The target is an HTH lysR-type domain-containing protein from Sphingomonas.

Target sequence: MDTERLRAFVALAEHGHFARAAHRLNITQPGLTKRIHALEAELGGALFDRQRQPAGVTPLGRLLLPQARRILSDIDALVDDARRAAAGEIGSLAIGFGL

Starting antibody Fv, with heavy (HC) and light (LC) chains each numbered sequentially: VH: EVQLVESGGGLVQPGGSLRLSCAASGFTISDYYIHWVRQAPGKGLEWVARIEPENGITNYADSVKGRFTISADTSKNTAYLQMNSLRAEDTAVYYCARSNEGTDSIGLDYWGQGTLVTVSS VL: DIQMTQSPSSLSASVGDRVTITCRASQDIDDLLAWYQQKPGKAPKLLIYSADTLQSGVPSRFSGSGSGTDFTLTISSLQPEDFATYYCQQGDILPITFGQGTKVEIK

All structures and effects described here are a model's predictions, plausible but unverified by experiment.

In our computational screen, HC I57F is predicted to strengthen binding. In CDR-H2, both the old isoleucine and the new phenylalanine rest against Ala19, Arg20 and His23 on a target helix. The partners are unchanged, so the broader ring probably covers the same patch more fully. The edit enters the working design.

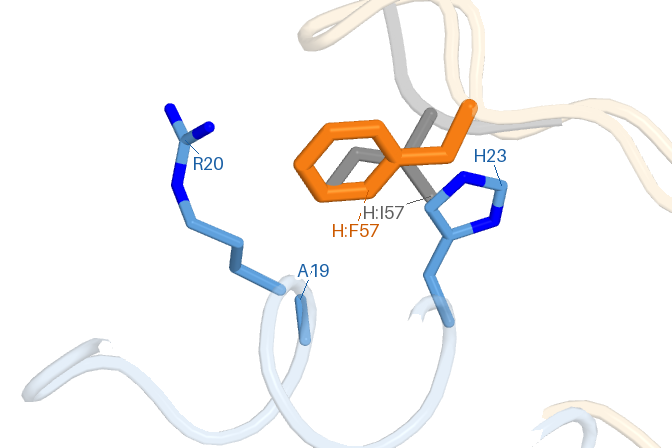
HC I57F, with the old side chain in gray, the new one in orange, and target Ala19, Arg20 and His23 in blue. Throughout, dashed lines are the polar contacts of just the one model drawn; a bond that most other predictions lack is treated as absent in the text.

The next edit is LC I29T, and the modelled hold on the target is neither tighter nor looser. This CDR-L1 position loses a marginal contact with target Lys34, while HC Glu101 gains packing against target Thr28. The working design keeps isoleucine.

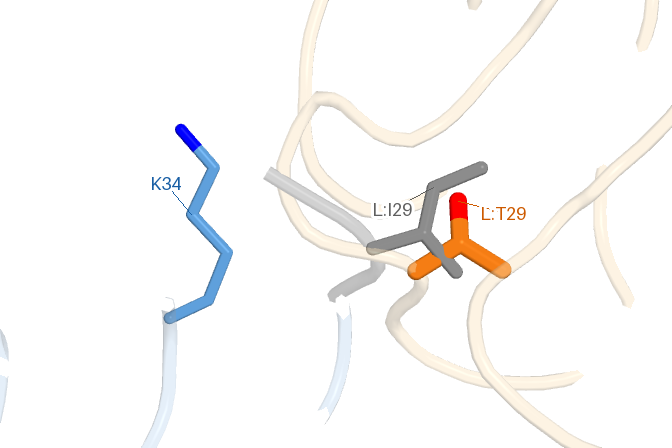
LC I29T beside target Lys34.

The predicted effect of combining HC F57S, LC L32F and LC I93V is strongly detrimental to binding. Beforehand, HC Phe57 covers its helical patch, LC Leu32 lies against target Pro30 and Lys34, and LC Ile93 meets target Ile27. The variant cannot be placed reliably on the target, and this step alone cannot apportion the loss.

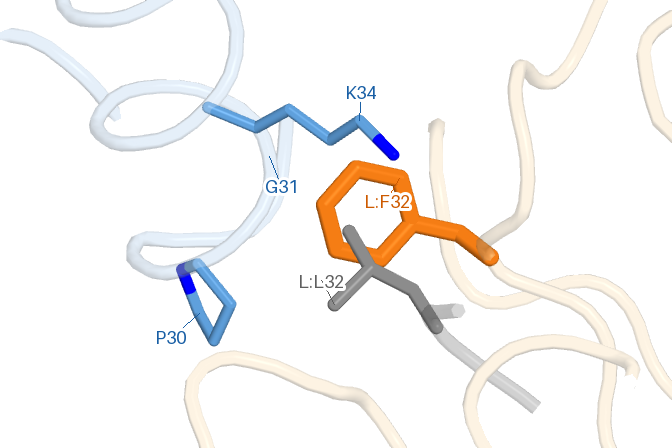
LC L32F with target Pro30, Gly31 and Lys34.

LC I93Y is predicted to weaken binding. The tyrosine, in CDR-L3, keeps isoleucine's contact with target Ile27, packs against target Glu4, and hydrogen-bonds to target Glu4 and Arg35. LC Leu94 also gains contact with target Thr28. These additions do not explain the loss, but they show that more contacts need not mean a better design.

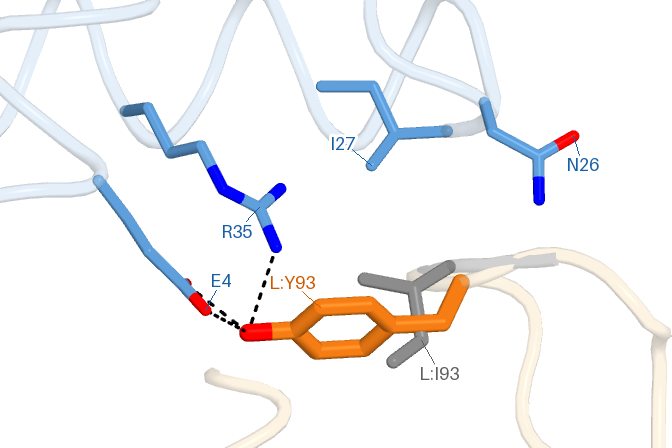
LC I93Y among target Glu4, Asn26, Ile27 and Arg35.

With HC R50N, LC D28G and LC L32V together, the computed hold is much looser. In the working design, HC Arg50 grazes target Ile27 and Thr28, LC Asp28 has a backbone hydrogen bond with target Lys34, and LC Leu32 covers target Pro30 and Lys34. No dependable arrangement emerges afterward. Lost support around Lys34 is a possible cause, though no edit is isolated.

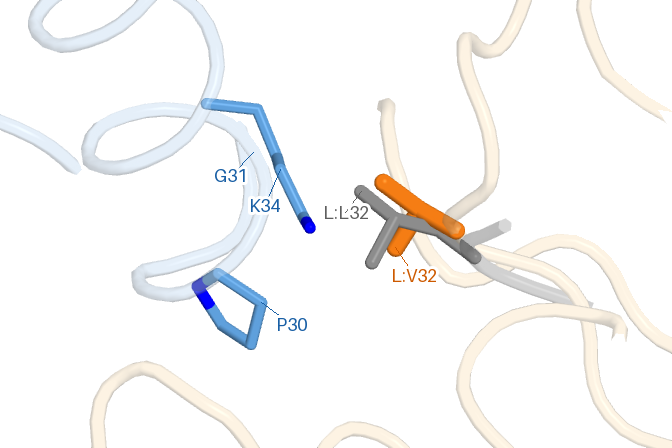
LC L32V near target Pro30, Gly31 and Lys34.

The expected effect of LC I93Q on binding is detrimental. Isoleucine's packing against target Ile27 gives way to glancing contacts with target Ile27, Thr28 and Arg35. Taken with the tyrosine result, this suggests that the position prefers a compact, nonpolar side chain opposite Ile27.

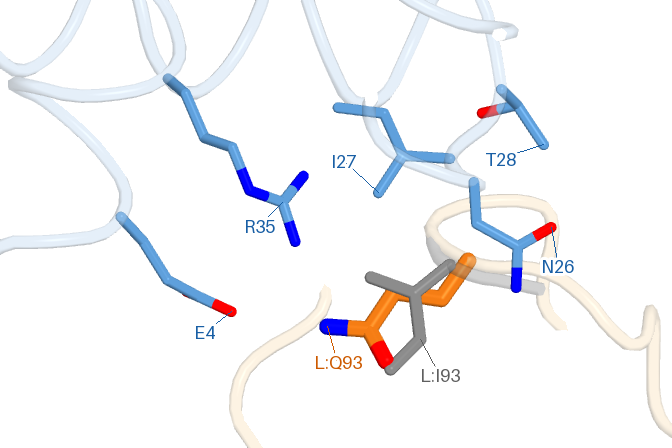
LC I93Q with target Glu4, Asn26, Ile27, Thr28 and Arg35.

In the screen, LC L32E is predicted to weaken binding greatly. The CDR-L1 leucine sits against target Pro30 and Lys34, whereas the glutamate variant has no trustworthy placement. An acid near lysine might seem attractive, but a charge is probably a poor substitute for hydrocarbon against the proline ring.

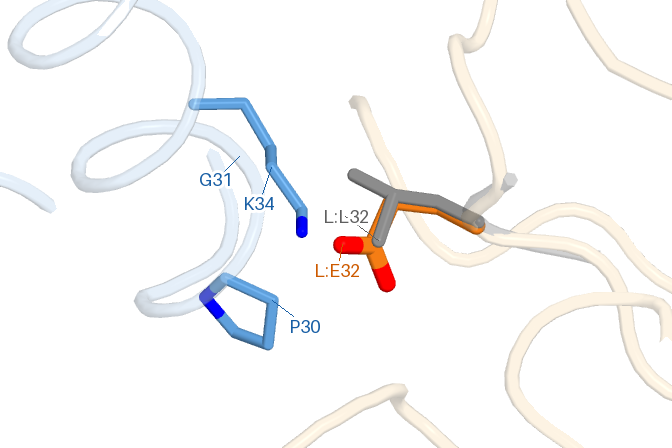
LC L32E beside target Pro30, Gly31 and Lys34.

The next step makes LC L32F alone, and the modelled hold is far looser. Leucine's packing on target Pro30 and Lys34 gives way to an uncertain complex. Phenylalanine is also nonpolar, so size and shape appear to matter here too. This edit could by itself account for the loss in the earlier combination that contains it.

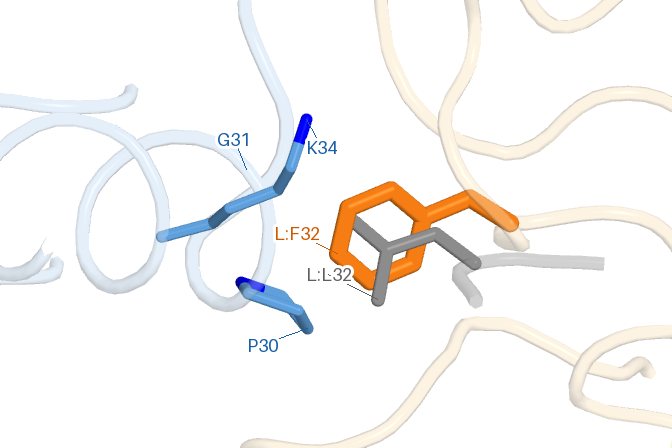
LC L32F shown with target Pro30, Gly31 and Lys34.

The computed effect of LC D92Y on binding is severely detrimental. LC Asp92, in CDR-L3, makes backbone hydrogen bonds with target Thr28, packs against target Lys34, and forms salt bridges with target Lys34 and Arg35. Tyrosine removes the charge and adds bulk, either of which might explain why the variant finds no clear position on the target.

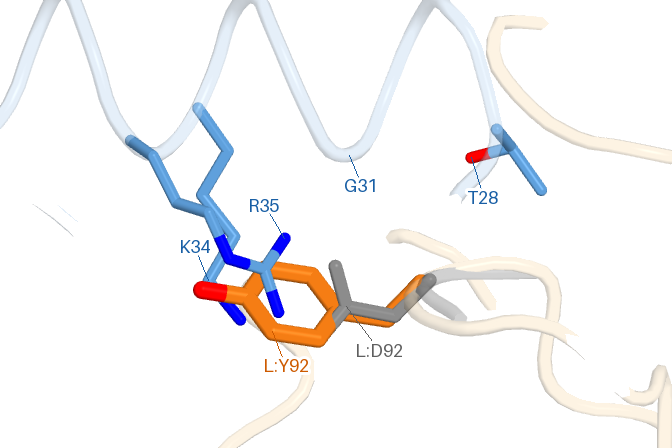
LC D92Y, laid onto the working design's pose, with target Thr28, Gly31, Lys34 and Arg35.

LC D92E is predicted to weaken binding, though less than tyrosine does. Glutamate retains the charge that pairs with target Lys34 and Arg35, yet the complex is too uncertain to read contacts from. Aspartate's shorter reach may be what lets the salt bridges coexist with the backbone bonds to target Thr28.

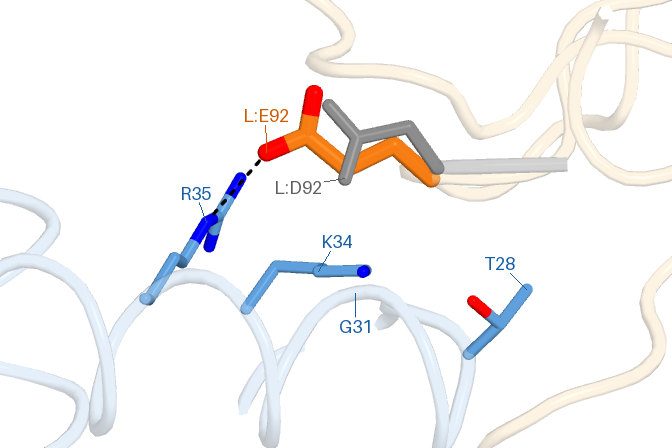
LC D92E near target Thr28, Gly31, Lys34 and Arg35.

After HC F57D, HC I106G and LC D92Y together, the expected hold is much looser. The edits remove the ring on the target helix, a faint CDR-H3 contact with target Pro30, and the acid facing target Lys34 and Arg35. No reliable complex results. LC D92Y is already very damaging alone, so little can be learned about the other two.

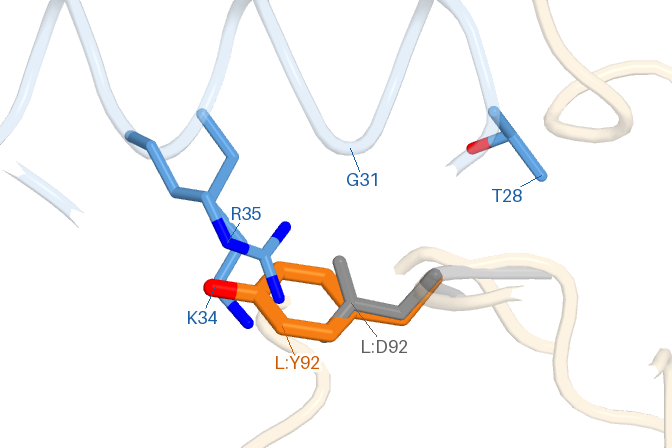
LC D92Y from the combined variant, overlaid on the working design's pose, with target Thr28, Gly31, Lys34 and Arg35.

The predicted effect of LC D92I on binding is strongly detrimental. Isoleucine cannot reproduce aspartate's salt bridges to target Lys34 and Arg35, and the binder's placement becomes doubtful. Since a side chain smaller than tyrosine also fares badly, the missing charge looks like the shared problem.

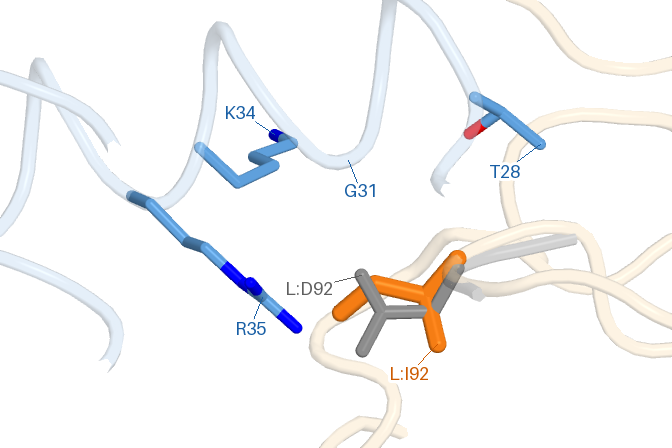
LC D92I with target Thr28, Gly31, Lys34 and Arg35.

In the screen, HC R50T, HC G102L and LC L94E together are predicted to leave binding about unchanged. Both HC positions lose contacts that are only marginal. LC Glu94 keeps leucine's backbone hydrogen bond with target Asn26 and its packing on target Ile27, but no longer packs on Asn26, and LC Ile93 loses its packing on Ile27. A bond between backbones can survive a side-chain swap, which may explain the tolerance, although the edits could also offset one another. None is carried forward.

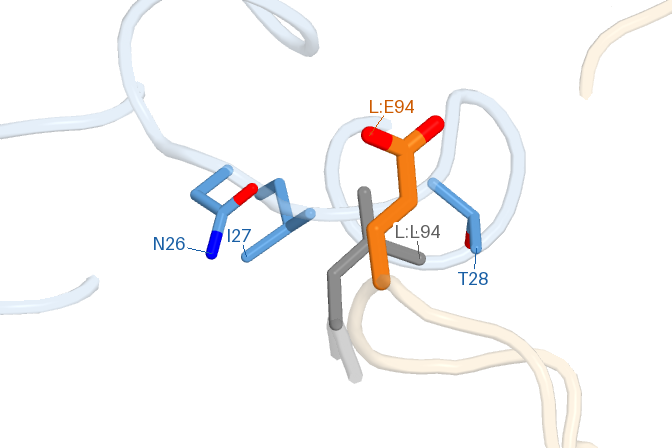
LC L94E beside target Asn26, Ile27 and Thr28.

The next edit is HC F57V, and the computed hold is looser. With valine replacing the ring that spans target Ala19, Arg20 and His23, the model settles on no convincing complex. Both valine and isoleucine trail phenylalanine, consistent with a patch that rewards a broad side chain.

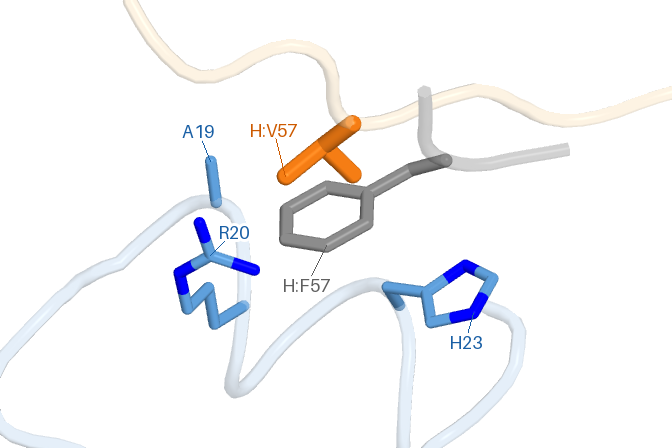
HC F57V with target Ala19, Arg20 and His23.

The modelled effect of LC L94I on binding is favorable. Like leucine, isoleucine bonds backbone to backbone with target Asn26 and packs against Asn26 and Ile27 in the target's loop. The contacts do not explain the gain, though branching nearer the backbone might steady this part of CDR-L3. The edit joins the working design.

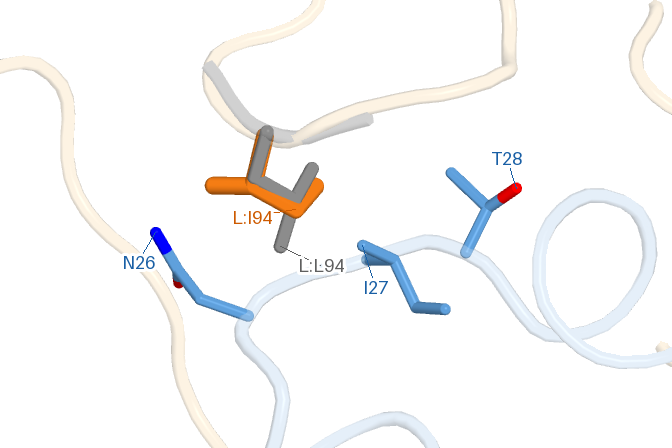
LC L94I near target Asn26, Ile27 and Thr28.

LC D92V is predicted to weaken binding sharply. Valine keeps the backbone-to-backbone bond with target Thr28 and packs against target Gly31, but the other bond to Thr28 and the salt bridges to target Lys34 and Arg35 disappear. HC Tyr33 also loses its hydrogen bond to target Gln29. A little nonpolar packing apparently cannot replace this polar network.

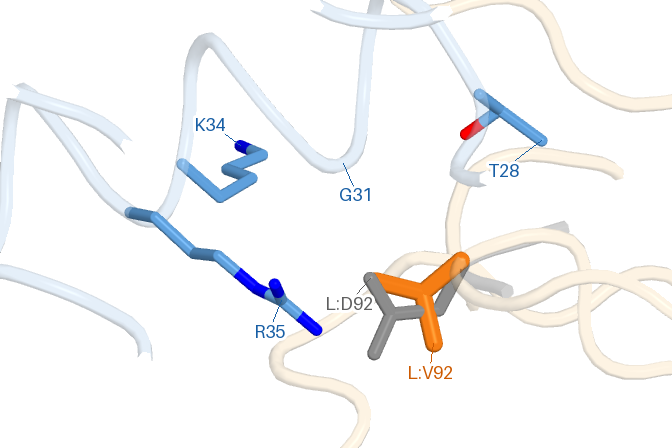
LC D92V among target Thr28, Gly31, Lys34 and Arg35.

With LC I96L, the expected hold is tighter. Isoleucine at this CDR-L3 position has no consistent target contact, and leucine only brushes target Thr28. So light a touch hardly explains the gain, which may instead reflect how the loop is supported. The working design takes the leucine.

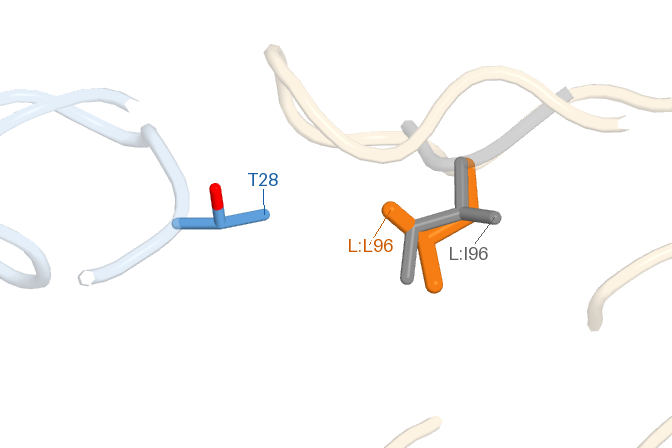
LC I96L beside target Thr28.

The predicted effect of combining HC N55E, HC S99D and HC G102D is favorable for binding. In CDR-H2, HC Asn55 only skims target Ala19, whereas HC Glu55 forms a salt bridge with target Arg20. In CDR-H3, position 99 has no stable target contact before or after, and position 102 goes from grazing target Gln29 to grazing both Gln29 and Pro30. Elsewhere, HC Glu52, HC Thr103 and HC Ile106 gain packing on target Ala19, Phe18 and Thr28, respectively. The salt bridge is a plausible contributor, but the credit belongs to the set, and all three edits are kept.

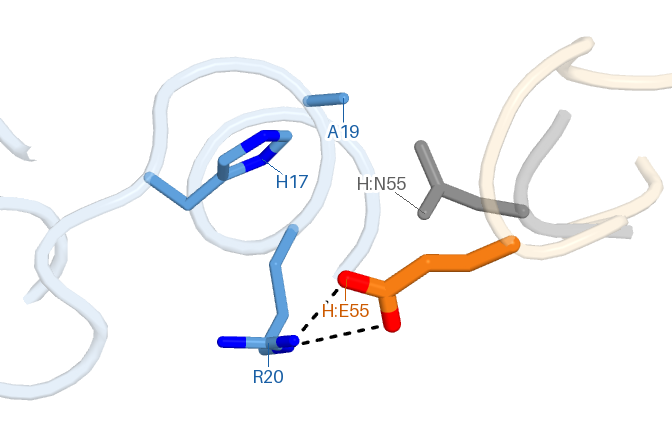
HC N55E with target His17, Ala19 and Arg20.

The best design overall carries HC N55E, I57F, S99D and G102D with LC L94I and I96L. It is predicted to bind far better than the starting design, with a confidently modelled interface.

Final sequence: VH: EVQLVESGGGLVQPGGSLRLSCAASGFTISDYYIHWVRQAPGKGLEWVARIEPEEGFTNYADSVKGRFTISADTSKNTAYLQMNSLRAEDTAVYYCARDNEDTDSIGLDYWGQGTLVTVSS VL: DIQMTQSPSSLSASVGDRVTITCRASQDIDDLLAWYQQKPGKAPKLLIYSADTLQSGVPSRFSGSGSGTDFTLTISSLQPEDFATYYCQQGDIIPLTFGQGTKVEIK

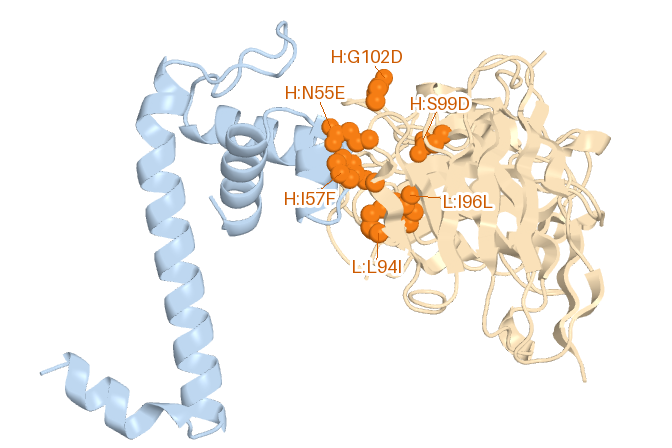
The whole final complex, with the target in pale blue, the binder in pale orange, and side chains that differ from the start as orange spheres.

For this target, the predictions favor a CDR-L3 that follows the target's Asn26 to Thr28 loop through backbone hydrogen bonds at LC Gly91, Asp92 and Ile94. LC position 92 needs a short acid facing target Lys34 and Arg35, and even glutamate falls short. Around it, aliphatic side chains of particular shapes do best: leucine at LC 32 against target Pro30, isoleucine at LC 93 and 94, and leucine at LC 96.

On the HC side, the predictions favor an aromatic ring at 57 across target Ala19, Arg20 and His23. They also favor acids at HC 55, 99 and 102 as a group, with HC Glu55 reaching target Arg20. HC Tyr33 and HC Glu101 hydrogen-bond to target Gln29, though neither is tested by an edit. The edits to avoid are those that remove the charge at LC 92, put an acid or a ring at LC 32, put tyrosine or glutamine at LC 93, or shrink HC 57.